# Side-chain swaps in a minibinder against acylphosphatase

Target acylphosphatase: MPTARFIVGGRVQGVCYRASAREQALALGVAGHAVNRRDGSVEVLACGEPAALDALERWLRQGPPAARVDTLSREDLPEQDLHGFHTA

Starting 94-residue minibinder: MRFSELSEEEREIRIESVRWGLSLLIRSGGDESDEEIARRVRDMFVDDPDDEVMIELGRDVVVLYRLYKRGEISEEELRRLFDEAIEEAKRKVQ

Modelled complex:
Amino acid sequence: MPTARFIVGGRVQGVCYRASAREQALALGVAGHAVNRRDGSVEVLACGEPAALDALERWLRQGPPAARVDTLSREDLPEQDLHGFHTA
Amino acid sequence: MRFSELSEEEREIRIESVRWGLSLLIRSGGDESDEEIARRVRDMFVDDPDDEVMIELGRDVVVLYRLYKRGEISEEELRRLFDEAIEEAKRKVQ
Repeated sequence: MPTARFIVGGRVQGVCYRASAREQALALGVAGHAVNRRDGSVEVLACGEPAALDALERWLRQGPPAARVDTLSREDLPEQDLHGFHTA
Repeated sequence: MRFSELSEEEREIRIESVRWGLSLLIRSGGDESDEEIARRVRDMFVDDPDDEVMIELGRDVVVLYRLYKRGEISEEELRRLFDEAIEEAKRKVQ
């Protein structure tokens, strides 16, 4: 399945960003994870249909109500076979 | 950063966020195990592992959510009791 990594910067920790991203990913049929990084950013690994990855990216630029997304980068990765969407 | 270290404005943002987190639990609730519920609550409520105030609030929410899922309290009661737990958490840092 097509796979991308997103690095999201801004006020994205302590605002339910990872949990909200999981809800969106599951609704889109996207597997992967969302992980807090020590520098304050969130890493999102997403595996799914290209259109689903694009939809998830659009949501990631918004985030939940309390988030402020300042930056988002996307790196396309080799195809992977992932199951479920987890937070850490 | 611990809840006690936040400014009043930052604490209100955190509180708004955990209210949103409770709504996510209610909306997305299913056949989750007790361990999965506890992990989700920790991920939503606790950023700093030394944040005893937010850890305690998280424990309260897990208990309340379990009562709600068993039908022992209504969603309205869950939200009211959660608001009381939030007010207690605010008092601990003032």

The site on the target comprised a loop from Gln13 to Cys16, a helix bearing Arg18, Ala19, Ser20, Arg22 and Glu23, a loop of Pro64, Pro65 and Ala66, and the strand residues Arg11, Asn36 and Thr87. All structures and binding effects described here were computed; none was measured.

Below, target residues are labelled as such, and all others belong to the binder. At the start, the binder's first helix lay against both target loops and the target helix, while Asp43 and Met44 in its second helix and Asp47 in the following loop extended the interface. Each variant was built from and compared with the baseline, the best design up to that point.

(1) Tyrosine was put in place of Leu24, and serine in place of both Asp43 and Asp47. Leu24 had rested on target Ala19, Asp43 had hydrogen-bonded to target Arg18 and Thr87, and Asp47 to the backbone of target Gly14. The predicted outcome for engagement of the target was a loss. No reliable bound structure emerged, so contacts could not explain the result.

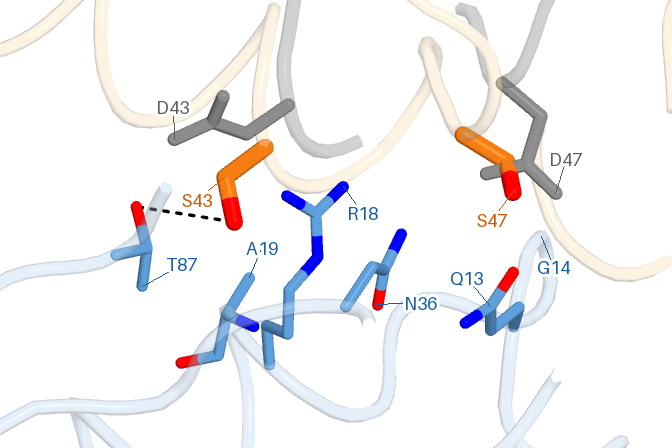
Serine in place of Asp43 and Asp47, with old side chains gray, new ones orange, and target residues, including Gly14, Arg18 and Thr87, blue. Dashes in these pictures mark polar contacts in a single prediction; the discussion ignores those that don't recur across predictions.

(2) Tyrosine was put in place of Trp20, a first-helix residue that lay against target Pro64 and Pro65 and hydrogen-bonded to target Ser20. The swap had essentially no effect on modelled binding, and the baseline was kept. Tyrosine retained the proline contacts without the hydrogen bond, suggesting that an aromatic face sufficed in this background.

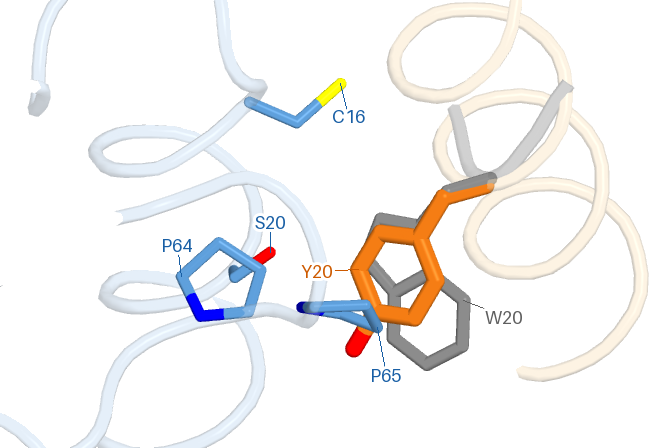
Tyrosine in place of Trp20, with target Cys16, Ser20, Pro64 and Pro65.

(3) This variant had glutamine in place of Arg40 and glutamate in place of both Asp47 and Asp83. Arg40, in the second helix, had sat near the likewise positive target Arg22. Asp47 had bonded to the backbone of target Gly14, and Asp83, in the fourth helix, had no lasting target contact. The variant was predicted to be a much stronger binder and became the baseline. Glu47 kept the hydrogen bond and also pressed against target Gly14, while Gln40 and Glu83 made no stable contact. Ile13 now met target Arg11, and Arg14 lost its hydrogen bond to target Gly14. Relief of charge repulsion and the longer reach of Glu47 were both plausible causes, but neither was isolated.

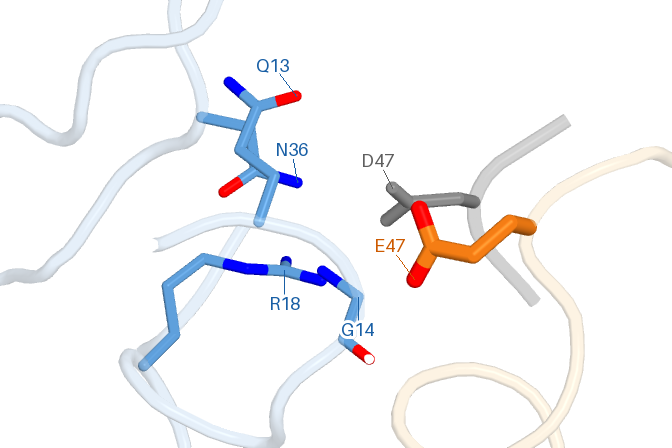
Glutamate in place of Asp47, with target Gln13, Gly14, Arg18 and Asn36.

(4) Tyrosine was again put in place of Trp20, which still contacted target Ser20, Pro64 and Pro65. With tyrosine swapped in, the design ended up a weaker predicted binder. The bond to target Ser20 vanished as before, but Ile13 also left target Arg11, and Leu24 left target Ser20 and Glu23. A new hydrogen bond from Arg39 to the backbone of target Thr87 apparently did not compensate. The larger tryptophan ring may have supported the surrounding packing in this baseline more than in the earlier one.

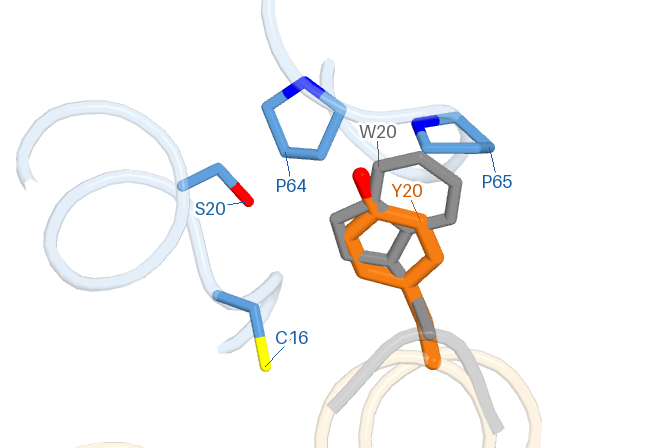
Tyrosine in place of Trp20, with target Cys16, Ser20, Pro64 and Pro65.

(5) Tyrosine in place of Trp20 was combined with leucine in place of Ser4, in a loop, and threonine in place of Ser28, in the first helix. Only Trp20 had steadily engaged the target, at its Ser20, Pro64 and Pro65. The model suggested that these swaps left affinity far lower than before. Tyr20 lay against target Cys16 and the prolines, and Thr28 against target Glu23. The missing bond to target Ser20 may have contributed, although the contacts did not explain the size of the loss.

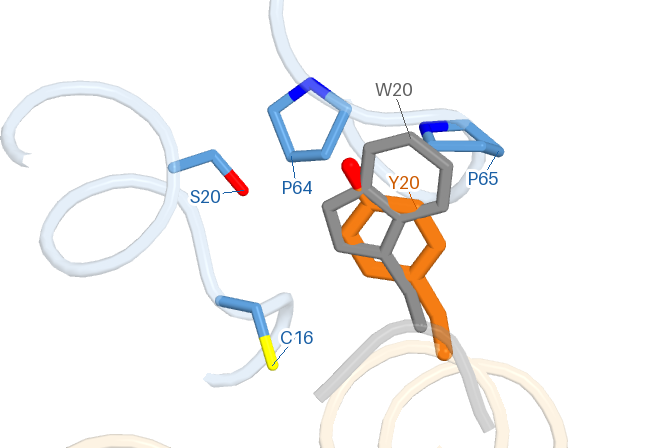
Tyrosine in place of Trp20, beside target Cys16, Ser20, Pro64 and Pro65.

(6) Tryptophan was put in place of Ile13, which leaned on target Arg11 from the first helix. This swap was expected to lower affinity sharply. The binder could not be placed on the target with confidence; possibly the rigid indole ring was too bulky for the space isoleucine had filled.

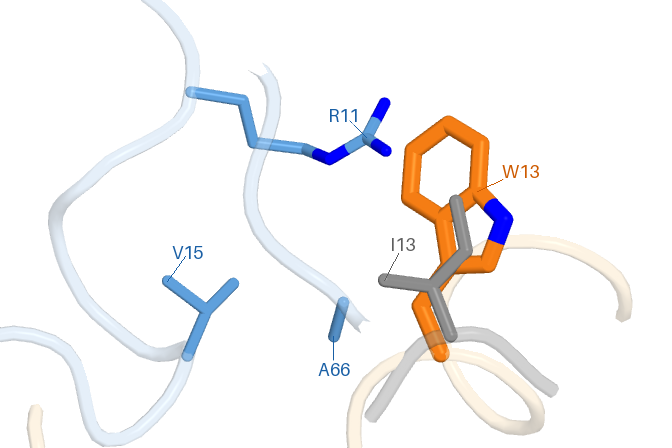
Tryptophan in place of Ile13, with target Arg11, Val15 and Ala66.

(7) Glycine was put in place of Ser17, a first-helix residue that touched target Val15 and hydrogen-bonded to the backbone of target Cys16. The computed outcome for binding was an improvement, and the swap was carried forward. Gly17 only grazed target Val15, Cys16 and Ala66. However, Arg14 settled against target Gly14 and regained its hydrogen bond, and Glu16 reached target Ala66, while Leu24 parted from target Glu23. Although glycine usually destabilizes helices, removing the side chain probably let this one sit closer to the target loops.

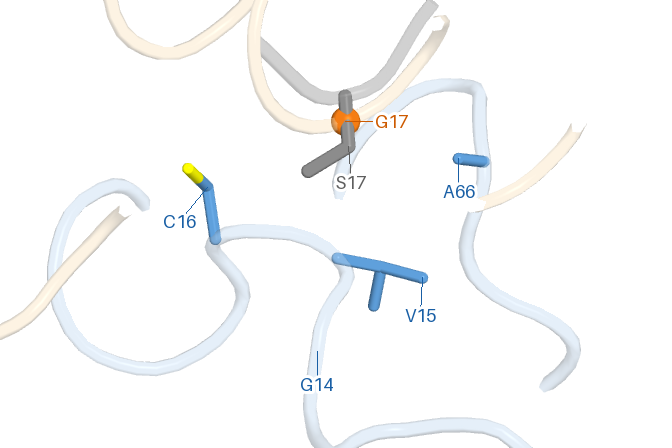
Glycine in place of Ser17, with target Gly14, Val15, Cys16 and Ala66.

(8) The first helix received alanine in place of Gly17, arginine in place of Leu24 and proline in place of Arg27. Gly17 had skimmed the target loops, Leu24 had covered target Ala19, and Arg27 had formed a salt bridge with target Glu23. The combination was strongly unfavorable for predicted binding. Arg24 took over the salt bridge and Ala17 met target Val15, but Pro27 made no lasting contact. Despite some new packing elsewhere, Glu16 lost target Ala66, Met44 lost target Ala19, and Trp20 lost its bond to target Ser20. Proline, which lacks a backbone hydrogen-bond donor, may have distorted the helix, but its share could not be separated.

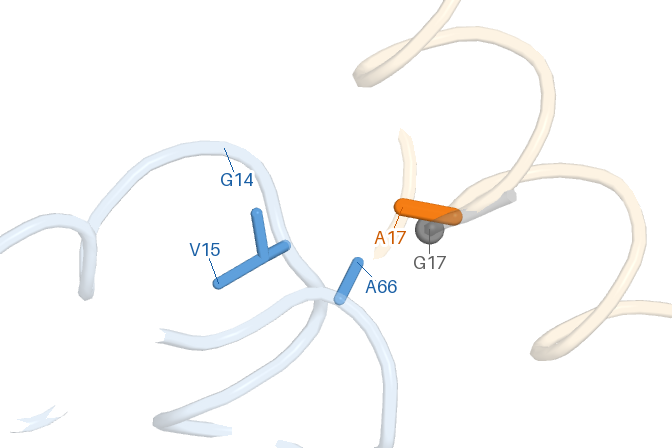
Alanine in place of Gly17, with target Gly14, Val15 and Ala66.

(9) This variant had asparagine in place of Arg14, isoleucine in place of Glu16 and serine in place of Asp43. Arg14 had engaged target Gly14, Glu16 had touched target Ala66, and Asp43 had bonded to target Arg18 and Thr87. It was modelled as a weaker binder than the baseline. Ile16 preserved the contact with target Ala66, and Glu36 gained a salt bridge to target Arg22. Asn14 and Ser43 only brushed the target, so their shorter reach and lost hydrogen bonds were likely contributors.

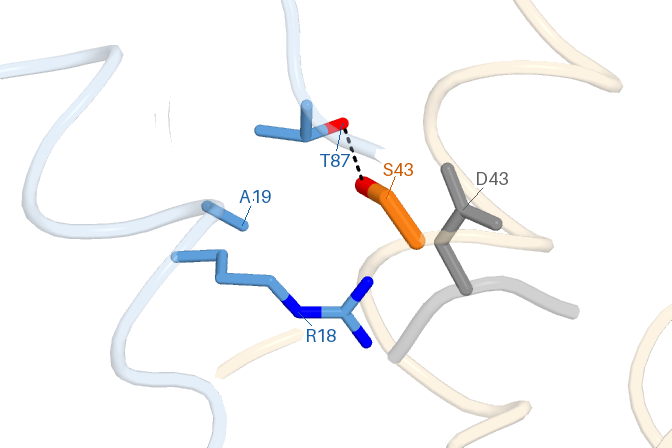
Serine in place of Asp43, with target Arg18, Ala19 and Thr87.

(10) Glutamine was put in place of Arg14, aspartate in place of Gly17 and histidine in place of Leu24. Arg14 had bonded to target Gly14, Gly17 had lain near target Val15, Cys16 and Ala66, and Leu24 had rested on target Ala19. With these swaps, the design ended up a far weaker predicted binder. No dependable complex was obtained. A carboxylate in the tight space at position 17 could have been costly, as could either accompanying swap.

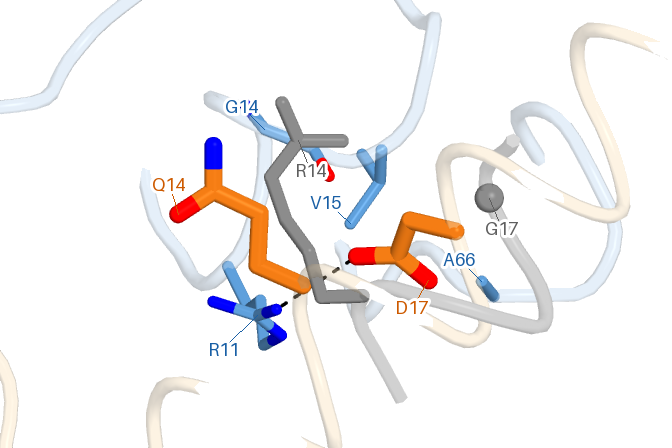
Aspartate in place of Gly17 and glutamine in place of Arg14, with target Arg11, Gly14, Val15 and Ala66.

(11) Glutamine in place of Arg14 was then tested alone. The arginine had lain against target Gly14 and hydrogen-bonded to its backbone. The model put affinity far lower than before. Gln14 scarcely reached target Gly14, much like asparagine in variant 9, suggesting that arginine's length was needed to span the gap.

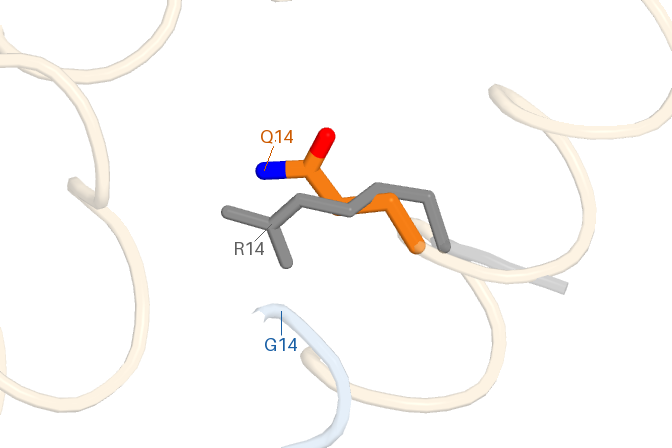
Glutamine in place of Arg14, with target Gly14.

(12) Tyrosine was put in place of Gly17, valine in place of Trp20 and threonine in place of Arg27. Gly17 had grazed the target loops, Trp20 had engaged target Ser20, Pro64 and Pro65, and Arg27 had paired with target Glu23. Together the swaps were expected to lower affinity greatly. The bound arrangement was uncertain, leaving crowding at position 17, loss of the indole ring and loss of the positive charge all as possible causes.

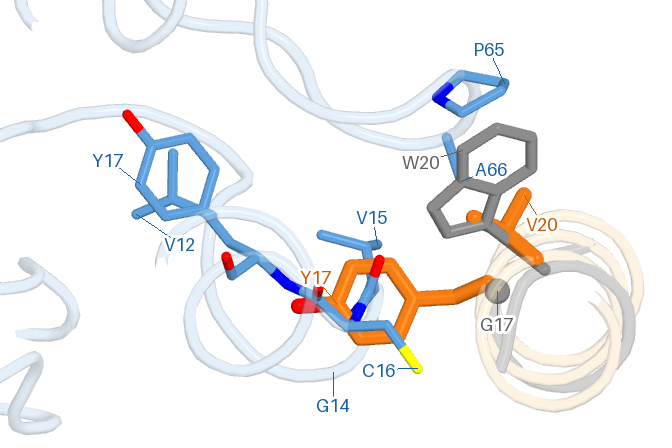
Valine in place of Trp20 and tyrosine in place of Gly17, laid onto the earlier design's pose, with target residues including Val15, Cys16, Pro65 and Ala66.

(13) Tryptophan was put in place of Glu32, a loop residue without a persistent target contact. This variant was a stronger predicted binder and became the baseline. Trp32 touched target Arg22 only lightly, but Trp20 gained contact with target Cys16, Leu24 returned to target Glu23, and Ser28 hydrogen-bonded to that same glutamate. The benefit therefore seemed indirect, perhaps arising from better seating of the first helix.

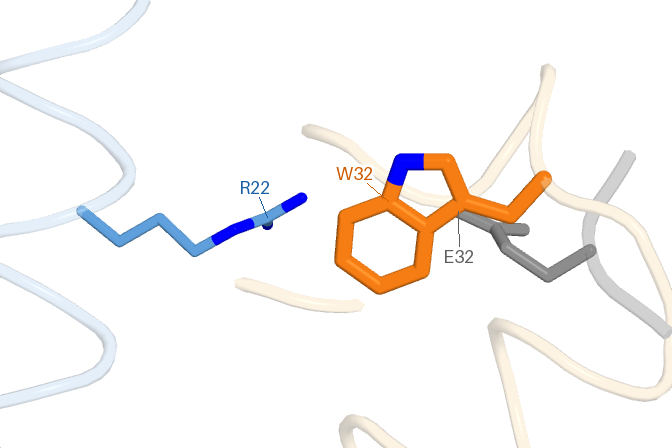
Tryptophan in place of Glu32, with target Arg22.

(14) Isoleucine was put in place of Arg27, the salt-bridge partner of target Glu23. For computed binding, the swap was highly unfavorable. Ile27 found no stable partner, and Trp20 withdrew from target Cys16. A short nonpolar side chain cannot pair with a carboxylate, which probably accounted for much of the loss.

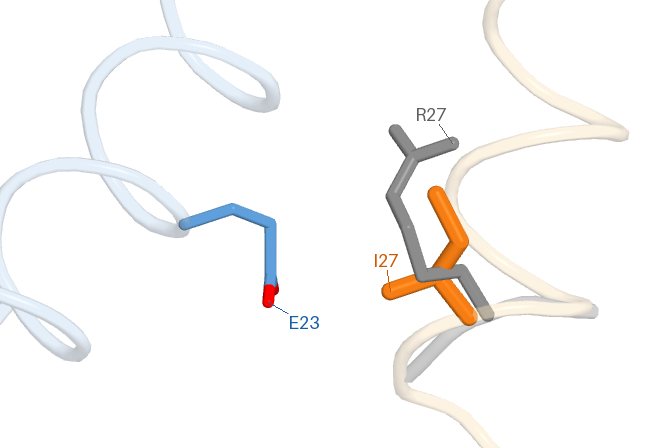
Isoleucine in place of Arg27, with target Glu23.

(15) This variant had leucine in place of Arg14, phenylalanine in place of Glu16 and methionine in place of Asp43. Arg14 had rested on target Gly14 and Glu16 on target Ala66, while Asp43 had bonded to target Arg18 and Thr87. The design ended up binding far more weakly in the model. No trustworthy placement was found. The loss was consistent with the sensitivity of position 14 in variant 11, though all three swaps traded charged groups for nonpolar ones.

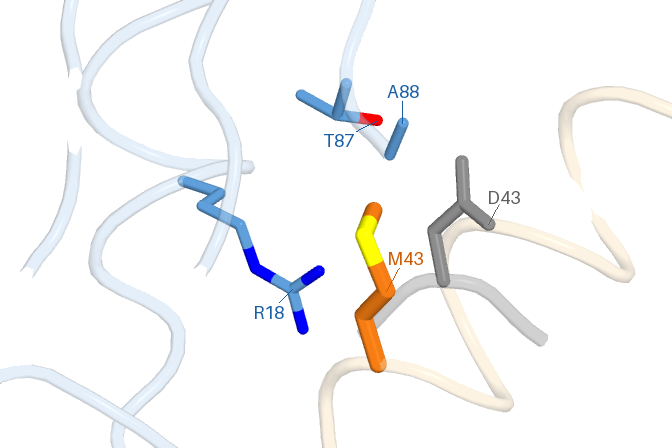
Methionine in place of Asp43, with target Arg18, Thr87 and Ala88.

(16) Glutamate was put in place of Ser28, which hydrogen-bonded to target Glu23. The model suggested that this left affinity much lower than before. Glu28 still touched target Glu23, but like charges now sat where the hydrogen bond had been, making repulsion the likely cause.

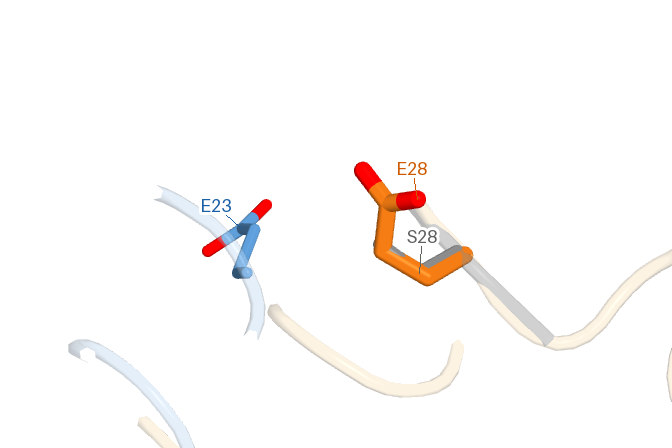
Glutamate in place of Ser28, with target Glu23.

The best design was variant 13, which carried Gly17, Trp32, Gln40, Glu47 and Glu83. It was predicted to bind far better than the starting design, through a confidently modelled interface.

Final sequence: MRFSELSEEEREIRIEGVRWGLSLLIRSGGDWSDEEIARQVRDMFVEDPDDEVMIELGRDVVVLYRLYKRGEISEEELRRLFEEAIEEAKRKVQ

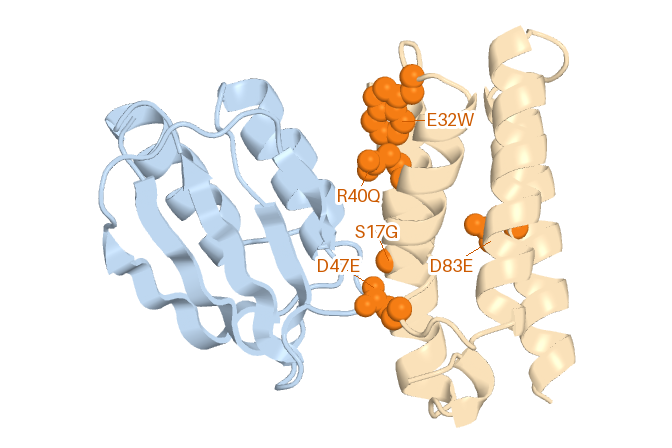
The final complex, with the target pale blue, the binder pale orange and side chains that differ from the start as orange spheres.

Against the target loops, the predictions favored a close-fitting first helix: isoleucine at 13 against target Arg11, a long arginine at 14 reaching target Gly14, glycine at 17, and tryptophan at 20 covering target Cys16, Pro64 and Pro65 while bonding to target Ser20. Around target Glu23, they favored a positive charge at 27 and a small hydrogen-bond donor at 28, with tryptophan nearby at 32.

Other positions were not tested singly. In the favored design, nonpolar Leu24 and Met44 covered target Ala19, while acidic residues faced the target's arginines: Glu36 paired with target Arg22, Asp43 bonded to target Thr87 and through backbone to target Arg18, and Glu47 engaged target Gly14, Arg18 and Asn36. The predictions disfavored added bulk at 13 and probably 17, shorter side chains at 14 or 27, a negative charge beside target Glu23 and, less certainly, a positive one beside target Arg22.